Interviewer: The site on this DUF4258 domain-containing protein mixes greasy isoleucines and leucines with flexible, positively charged lysines. How does a nanobody cover the former while accommodating the latter?

The target is: MIKKNMKAIYTNHAEKKLNLLKLSKIKVNKKIIEKIISNPLHKDTVSDYPKIIASGILDKNHIIRIVYKIENDIITVITCYPAQKGRYFI

The starting nanobody is: QVQLQESGGGLVQPGGSLRLSCAASGLTFSDYSMGWFRQAPGKEREFVAMIIPIRDRTDYADSVKGRFTISRDNGKNTVYLQMDSLKPEDTAVYYCAASKLLVLGLRDEEEYDSWGQGTQVTVSS

Here is the predicted structure of the unmutated complex.
């Protein structure tokens, strides 16, 4: 369960992925990632257990997927990646 | 270019109600999140409410939750702020804002791309 004052930390891989998104002019930062984790459009707790996959709409052209885990009330963001809108609407 | 025009401000007594409107043009309205911010004299502009176009999900500042309701009408390219149970502390210039981000919880000014000129709301005896 995500609580509003949980701390989030980012792996080196997640940091690199965020930087690549910014270089591609996709308007995203850690604040935005954490907002999506808190209120995802879709949350998959099964496919990569114990990792959680949150999916959310970023803007009119992009959905973003975020892979994270929770240990001791700390969120660890492992990776994130964009997808074209429509591919992930269920 | 995106233009936002607020209306509906005015003077009202404590406990009263007002409905603010913000008409948007120069955009595809359904591609934008909409928000309301306010600025009281001598204070920083602060978040009030926002609504995203996906299932019209909303977020509210704690100080207005339960008293204010944000809504949107895509047919009129308009966002509304219904303000009930108004208090003197609600006195401020209210600003409409639009964002290309479709993320719930956009509470920071820098997350919004376009701004209206503001409408004055005064709550006084």
């Amino acid at each position: 369960m995500i609580k509003k004052n949980m701390k989030a930390i980012y792996t080196n891989h997640a940091e690199k992925k965020l930087n690549l998104l910014k270089l591609s002019k996709i308007k995203v930062n850690k604040k935005i990632i954490e907002k999506i984790i808190s209120n995802p459009l879709h949350k998959d707790t099964v496919s990569d257990y114990p990792k959680i996959i949150a999916s959310g709409i970023l803007d009119k052209n992009h959905i973003i997927r975020i892979v994270y885990k929770i240990e001791n009330d700390i969120i660890t963001v492992i990776t994130c990646y964009p997808a074209q809108k429509g591919r992930y609407f269920i | 270019q995106v233009q936002l025009q607020e209306s509906g401000g005015g003077l009202v007594q404590p406990g009263g109600s007002l409905r603010l409107s913000c008409a948007a043009s120069g955009l595809t309205f359904s591609d934008y999140s909409m928000g309301w911010f306010r600025q009281a004299p001598g204070k920083e502009r602060e978040f009030v409410a926002m609504i995203i176009p996906i299932r019209d999900r909303t977020d509210y500042a704690d100080s207005v939750k339960g008293r204010f309701t944000i809504s949107r009408d895509n047919g009129k390219n308009t966002v509304y702020l219904q303000m009930d149970s108004l208090k003197p502390e609600d006195t401020a210039v209210y600003y409409c804002a639009a964002s290309k981000l479709l993320v719930l919880g956009l509470r920071d000014e820098e997350e919004y791309d376009s701004w209206g000129q503001g409408t004055q709301v005064t709550v006084s005896s």

Designer: Mostly with its CDR3 loop, where L101 through L104 lie against the target and D108, E111 and D113 pair with target lysines. Numbering is sequential along each chain, not an antibody scheme. All structures and binding effects here are predictions and may be mistaken. Each mutant is compared with the parent, the best design up to that point.

Interviewer: What does D108P/E111F do?

Designer: It is expected to hurt badly. In the parent, these CDR3 acids form salt bridges with K31 and K35 on the target's helix. The mutant has no reliable pose. Losing both charges is a plausible cause, though proline may also distort the loop.

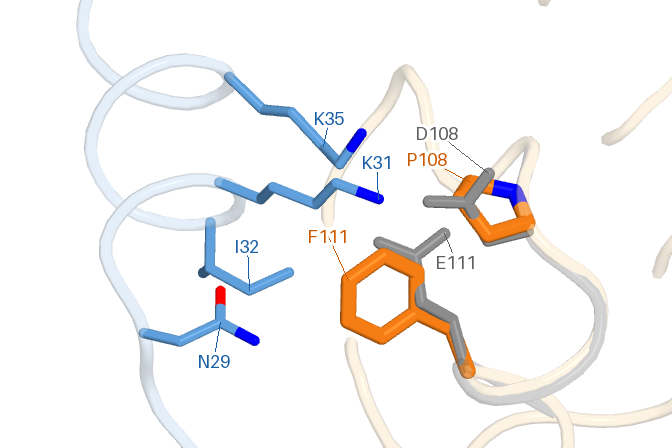
D108P/E111F overlaid on the parent's pose near target K31 and K35, with old side chains gray, new ones orange and target residues blue. Dashes in these pictures mark polar contacts in a single prediction; the text goes by what most predictions agree on, which may be fewer bonds.

Interviewer: And L106F/D113L?

Designer: The modelled interaction gets much weaker. L106 rests against target K35 and D113 pairs with target K27, but the mutant cannot be placed with confidence. Either the bulkier ring or the lost charge could be responsible.

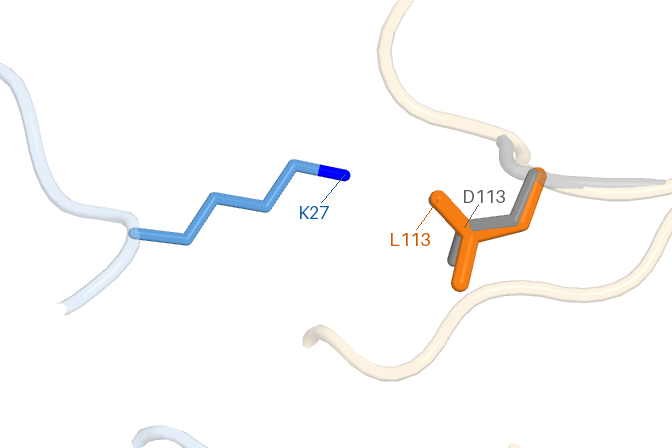
D113L overlaid on the parent's pose beside target K27.

Interviewer: What about L102R/V103Q?

Designer: That is predicted to destabilize the complex severely. L102 lies against I57 and D59 on a target strand and makes a backbone hydrogen bond with L58, while V103 touches target K35, I36 and L58. No dependable pose emerges, perhaps because polar groups are costly to bury here.

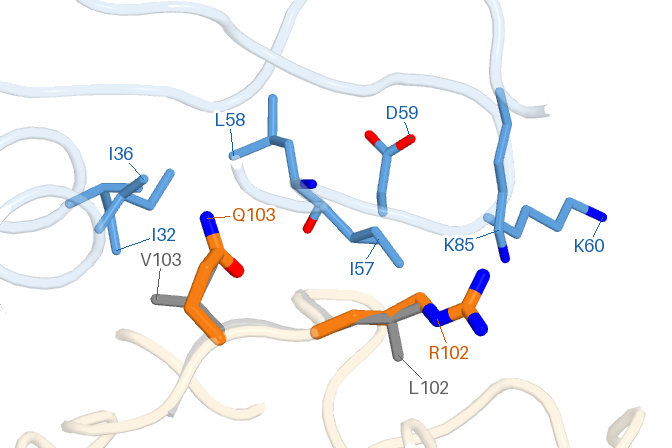
L102R/V103Q overlaid on the parent's pose near target I36, I57, L58 and D59.

Interviewer: How does V103Y fare?

Designer: It is expected to reduce affinity sharply. Valine fits between the target's helix and strand, whereas tyrosine leaves the binding mode uncertain. I infer that the space is too tight for the ring.

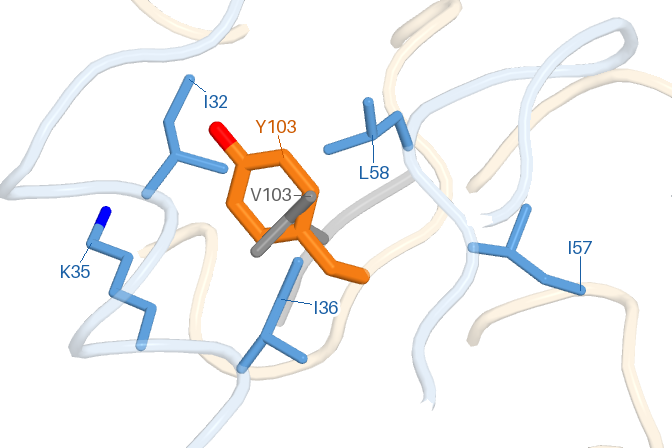
V103Y with target K35, I36 and L58.

Interviewer: And L102W?

Designer: The modelled interaction gets weaker. Tryptophan keeps leucine's contacts and also reaches target K60, which gains a salt bridge with the binder's D31 in CDR1. Those extra contacts do not explain the decline.

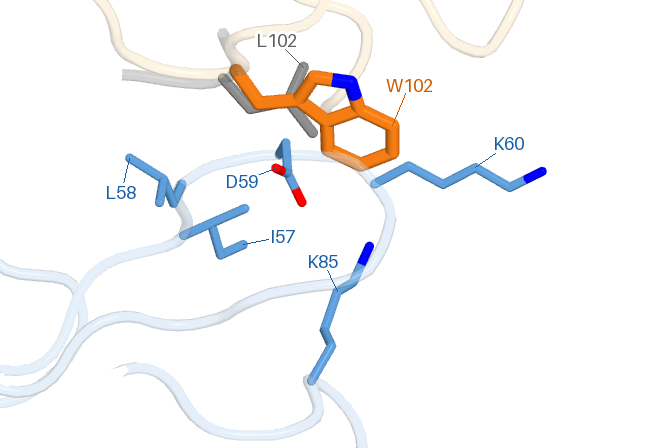
L102W with target I57, D59 and K60.

Interviewer: What happens with L101I/L102D?

Designer: It is expected to hurt greatly. The parent's L101 sits against target K27 and L58, but the mutant finds no convincing pose. Aspartate at 102 would put a negative charge near target D59, which may be unfavorable, although isoleucine's different shape could also matter.

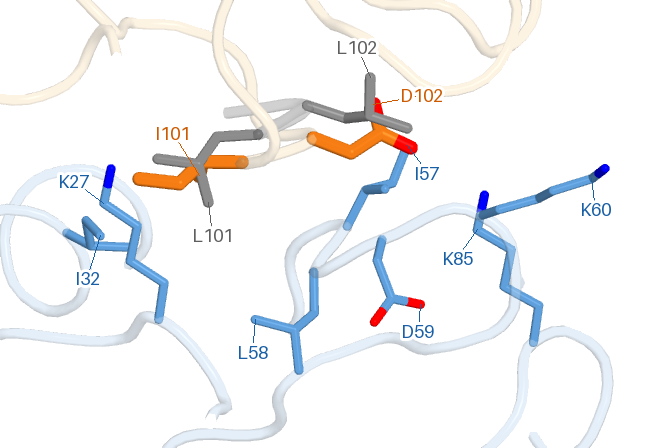
L101I/L102D with target K27, I57, L58 and D59.

Interviewer: What of L102Y/L104K?

Designer: This mutant is predicted to destabilize the complex. Like tryptophan, tyrosine adds contact with target K60, and the bridge from binder D31 appears again. L104 had rested on target N39, whereas lysine only grazes N39 and K35. That looser fit may contribute, but the effects are not separated.

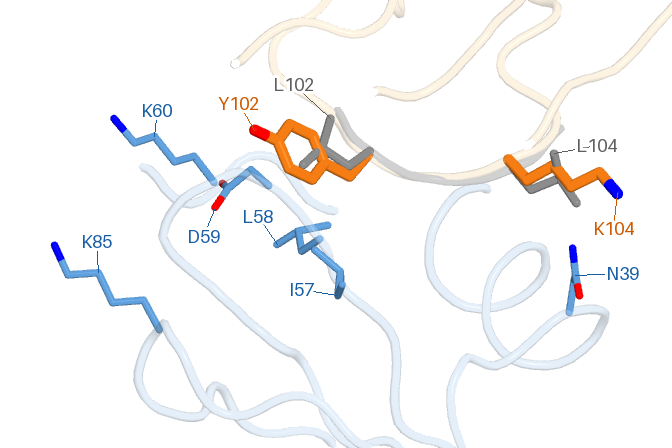
L102Y/L104K with target N39, I57, D59 and K60.

Interviewer: And K100R/E111R?

Designer: The modelled interaction becomes far weaker, with no trustworthy pose. K100 only brushes target L58, D59 and K60, but E111 pairs with target K35. Turning that attraction into repulsion is a likely contributor.

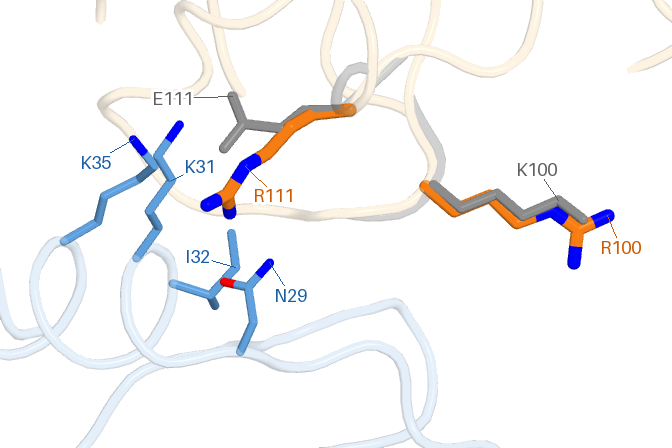
K100R/E111R overlaid on the parent's pose near target K31 and K35.

Interviewer: What does G105D do?

Designer: It is expected to reduce affinity greatly. The backbone hydrogen bond to target K35 survives, but the pose shifts. An acid near a lysine sounds attractive, yet this spot may need glycine's small size or backbone freedom.

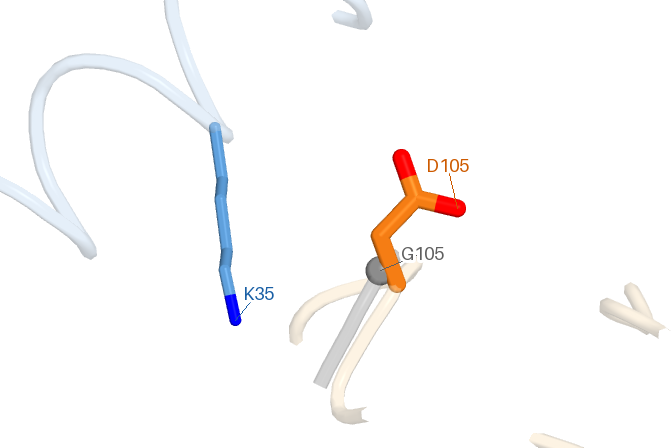
G105D with target K35.

Interviewer: How about L101V?

Designer: That is expected to hurt. Valine still touches target K27 but exchanges contact with L58 for I32. The shorter side chain may simply fail to reach the strand.

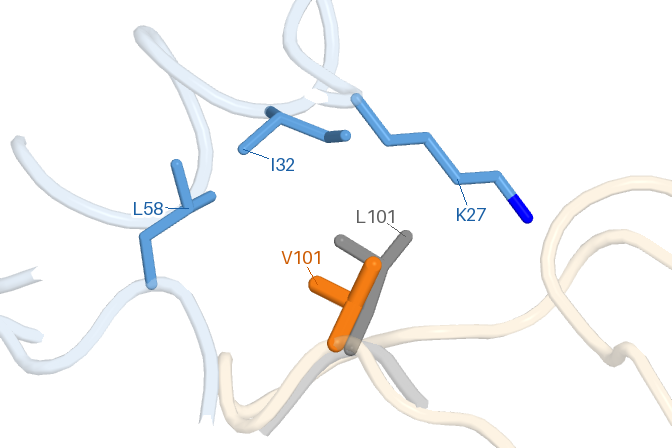
L101V with target K27, I32 and L58.

Interviewer: And L102N/E111D?

Designer: It is predicted to destabilize the complex strongly, and the pose is unresolved. Asparagine brings a polar group to where leucine covered target I57. Aspartate keeps the charge that paired with target K35 but has less reach. Either could matter.

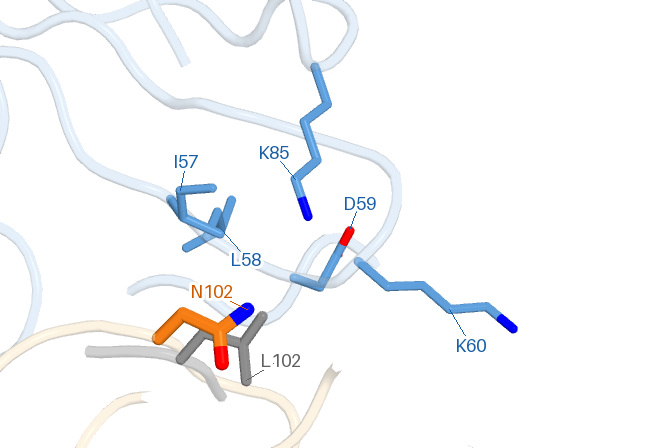
L102N with target I57, L58 and D59.

Interviewer: What happens with K100S/L104M?

Designer: The modelled interaction gets stronger, so this becomes the parent. Serine, like lysine, only skims target L58, D59 and K60, and now brushes K27 too. Methionine takes over leucine's contact with target N39. Removing a positive charge near target lysines may help, as may methionine's flexibility, but neither replacement is tested alone.

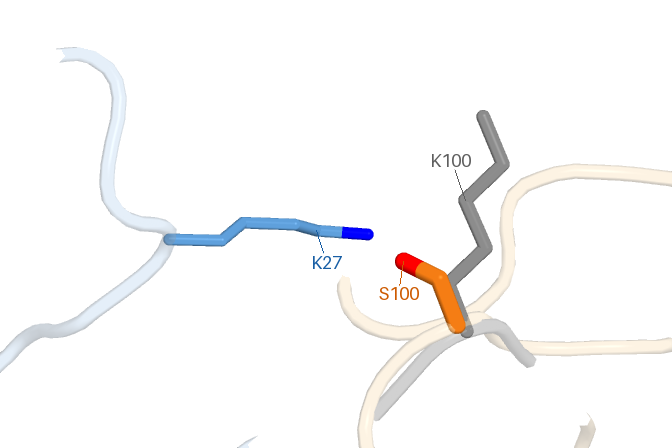
K100S beside target K27.

Interviewer: And L101M/E110H?

Designer: A large reduction in affinity is expected, with no credible pose. Methionine changes the shape presented to target K27 and L58, while histidine removes an acid that lightly touches K27. I cannot apportion the loss.

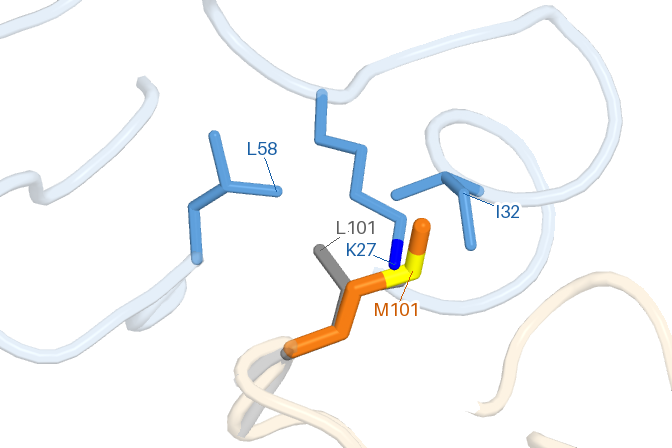
L101M overlaid on the parent's pose near target K27, I32 and L58.

Interviewer: What about D31S/L102I?

Designer: It is expected to hurt considerably. Serine still touches target K60 and isoleucine keeps leucine's strand contacts, while binder L106 loses contact with target K35. That hardly explains so large a drop. The missing acid or isoleucine's branching near the backbone might contribute.

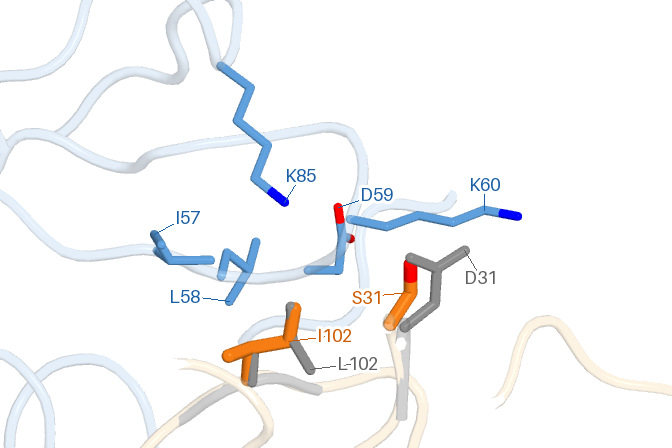
D31S/L102I with target I57, L58, D59 and K60.

Interviewer: How does V103R/E111K fare?

Designer: The modelled interaction weakens drastically, leaving no reliable pose. A large cation replaces valine in a greasy space, and another replaces the acid paired with target K35. Crowding and repulsion are both plausible.

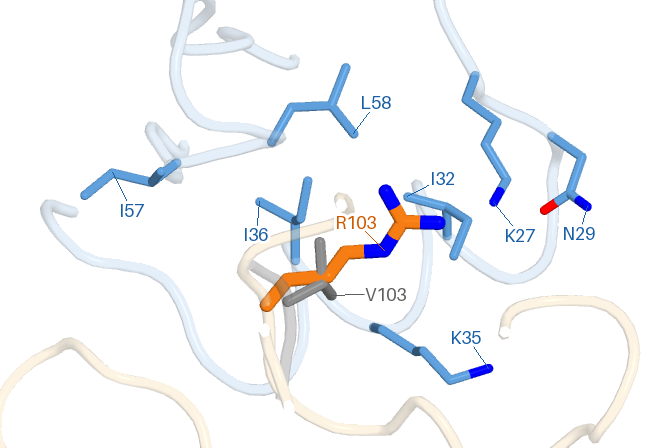
V103R overlaid on the parent's pose near target I32, K35, I36 and L58.

Interviewer: And L101T/E111D?

Designer: That is predicted to destabilize the complex greatly. Threonine offers less nonpolar surface to target K27 and L58, and the acid facing target K35 is shortened. The pose is again uncertain, as in the other E111D mutant, but both carry another replacement.

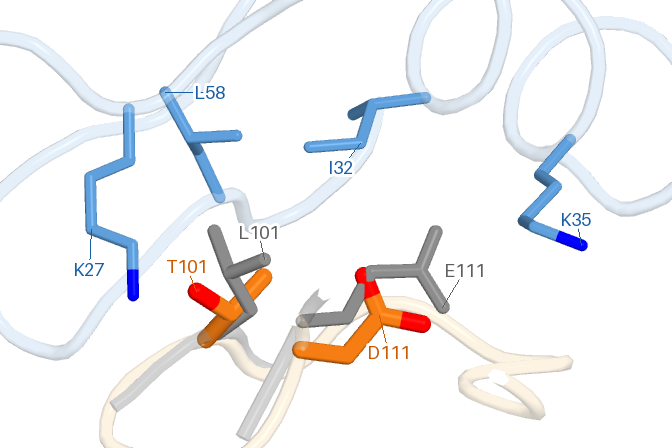
L101T/E111D with target K27, K35 and L58.

Interviewer: What does L101Y do?

Designer: It is expected to enhance affinity and is carried forward. Tyrosine keeps leucine's contacts with target K27 and L58, adds I32, and hydrogen-bonds to the backbone of K27. Binder V103 meanwhile trades target L58 for I32. The ring seems to span a patch that valine could not, while also finding a polar partner.

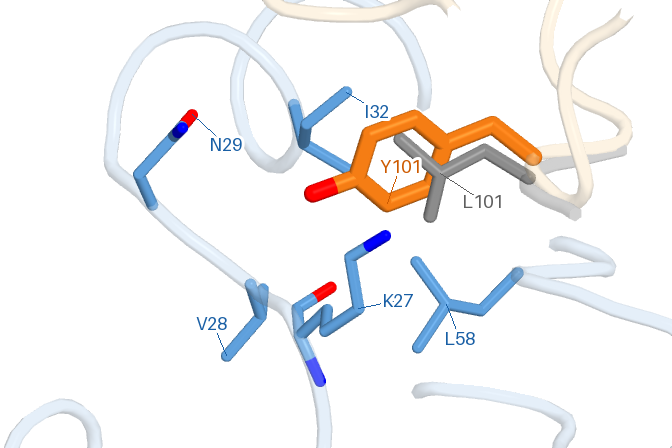
L101Y with target K27, I32 and L58.

Interviewer: And V103M/G105W?

Designer: It is expected to hurt a great deal. Valine touches target I32 and I36 in this parent, whereas methionine keeps I32, loses I36 and reaches K35 and L58. Tryptophan retains the backbone bond to K35 and leans against that lysine, but binder M104 loses target N39. The added bulk may displace the loop.

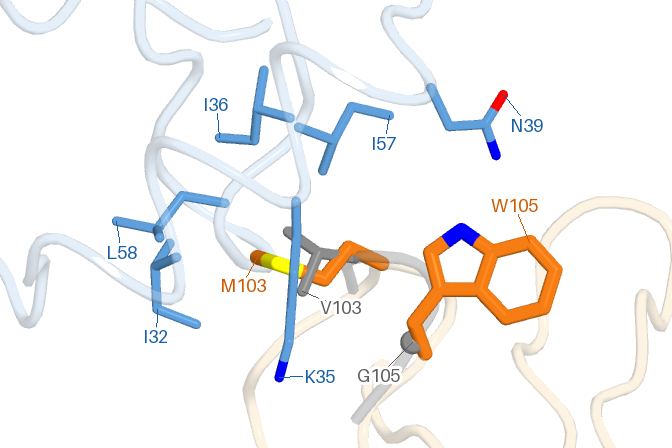
V103M/G105W with target I32, K35, I36, N39 and L58.

Interviewer: What about I52S/V103I?

Designer: This is predicted to stabilize the complex, and both replacements stay. Isoleucine keeps valine's contacts with target I32 and I36 and adds K35. Position 52, in CDR2, has no steady target contact before or after. Elsewhere, binder I54 gains target L41 and D108 gains a bridge to target K35, while binder R57 loses a hydrogen bond to target N39. One extra carbon may fill the space better, though serine could act indirectly.

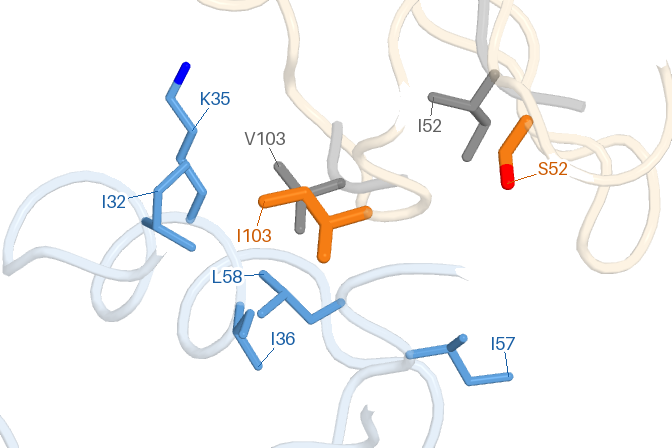
I52S/V103I with target I32, K35 and I36.

Interviewer: Which design comes out best overall?

Designer: That last one, carrying I52S/K100S/L101Y/V103I/L104M. Its modelled interaction is far stronger than the starting design's, and its interface is confidently predicted.

Its sequence is: QVQLQESGGGLVQPGGSLRLSCAASGLTFSDYSMGWFRQAPGKEREFVAMISPIRDRTDYADSVKGRFTISRDNGKNTVYLQMDSLKPEDTAVYYCAASSYLIMGLRDEEEYDSWGQGTQVTVSS

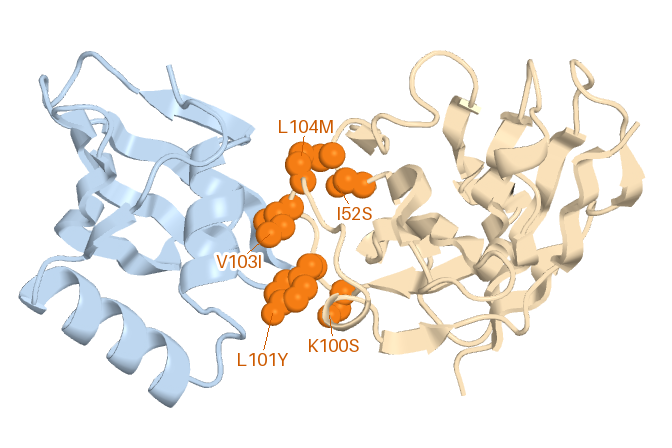
The final complex, with the target pale blue, the binder pale orange and side chains that differ from the start as orange spheres.

Interviewer: So what does this target want from a binder?

Designer: The predictions favor a closely fitted, largely nonpolar CDR3 core. Tyrosine at 101 covers target K27, I32 and L58 and bonds to the K27 backbone. Leucine at 102 lies along the target strand, pairing its backbone with L58. Position 103 suits a compact branched side chain, valine or isoleucine, against the helix. Methionine at 104 covers target N39, and glycine at 105 bonds to K35 through its backbone.

Around that core, they favor keeping the acids D108 and E111 facing target K31 and K35. In the final model, binder S100 hydrogen-bonds to target K27, binder D31 touches target K60, and CDR2's I54, R55 and R57 cover target L41.

They disfavor aromatic rings at 102 and 103, shrinking 101 and adding a side chain at 105. Polar groups in the core and positive charges facing the lysines also look unfavorable, though that evidence comes from paired replacements.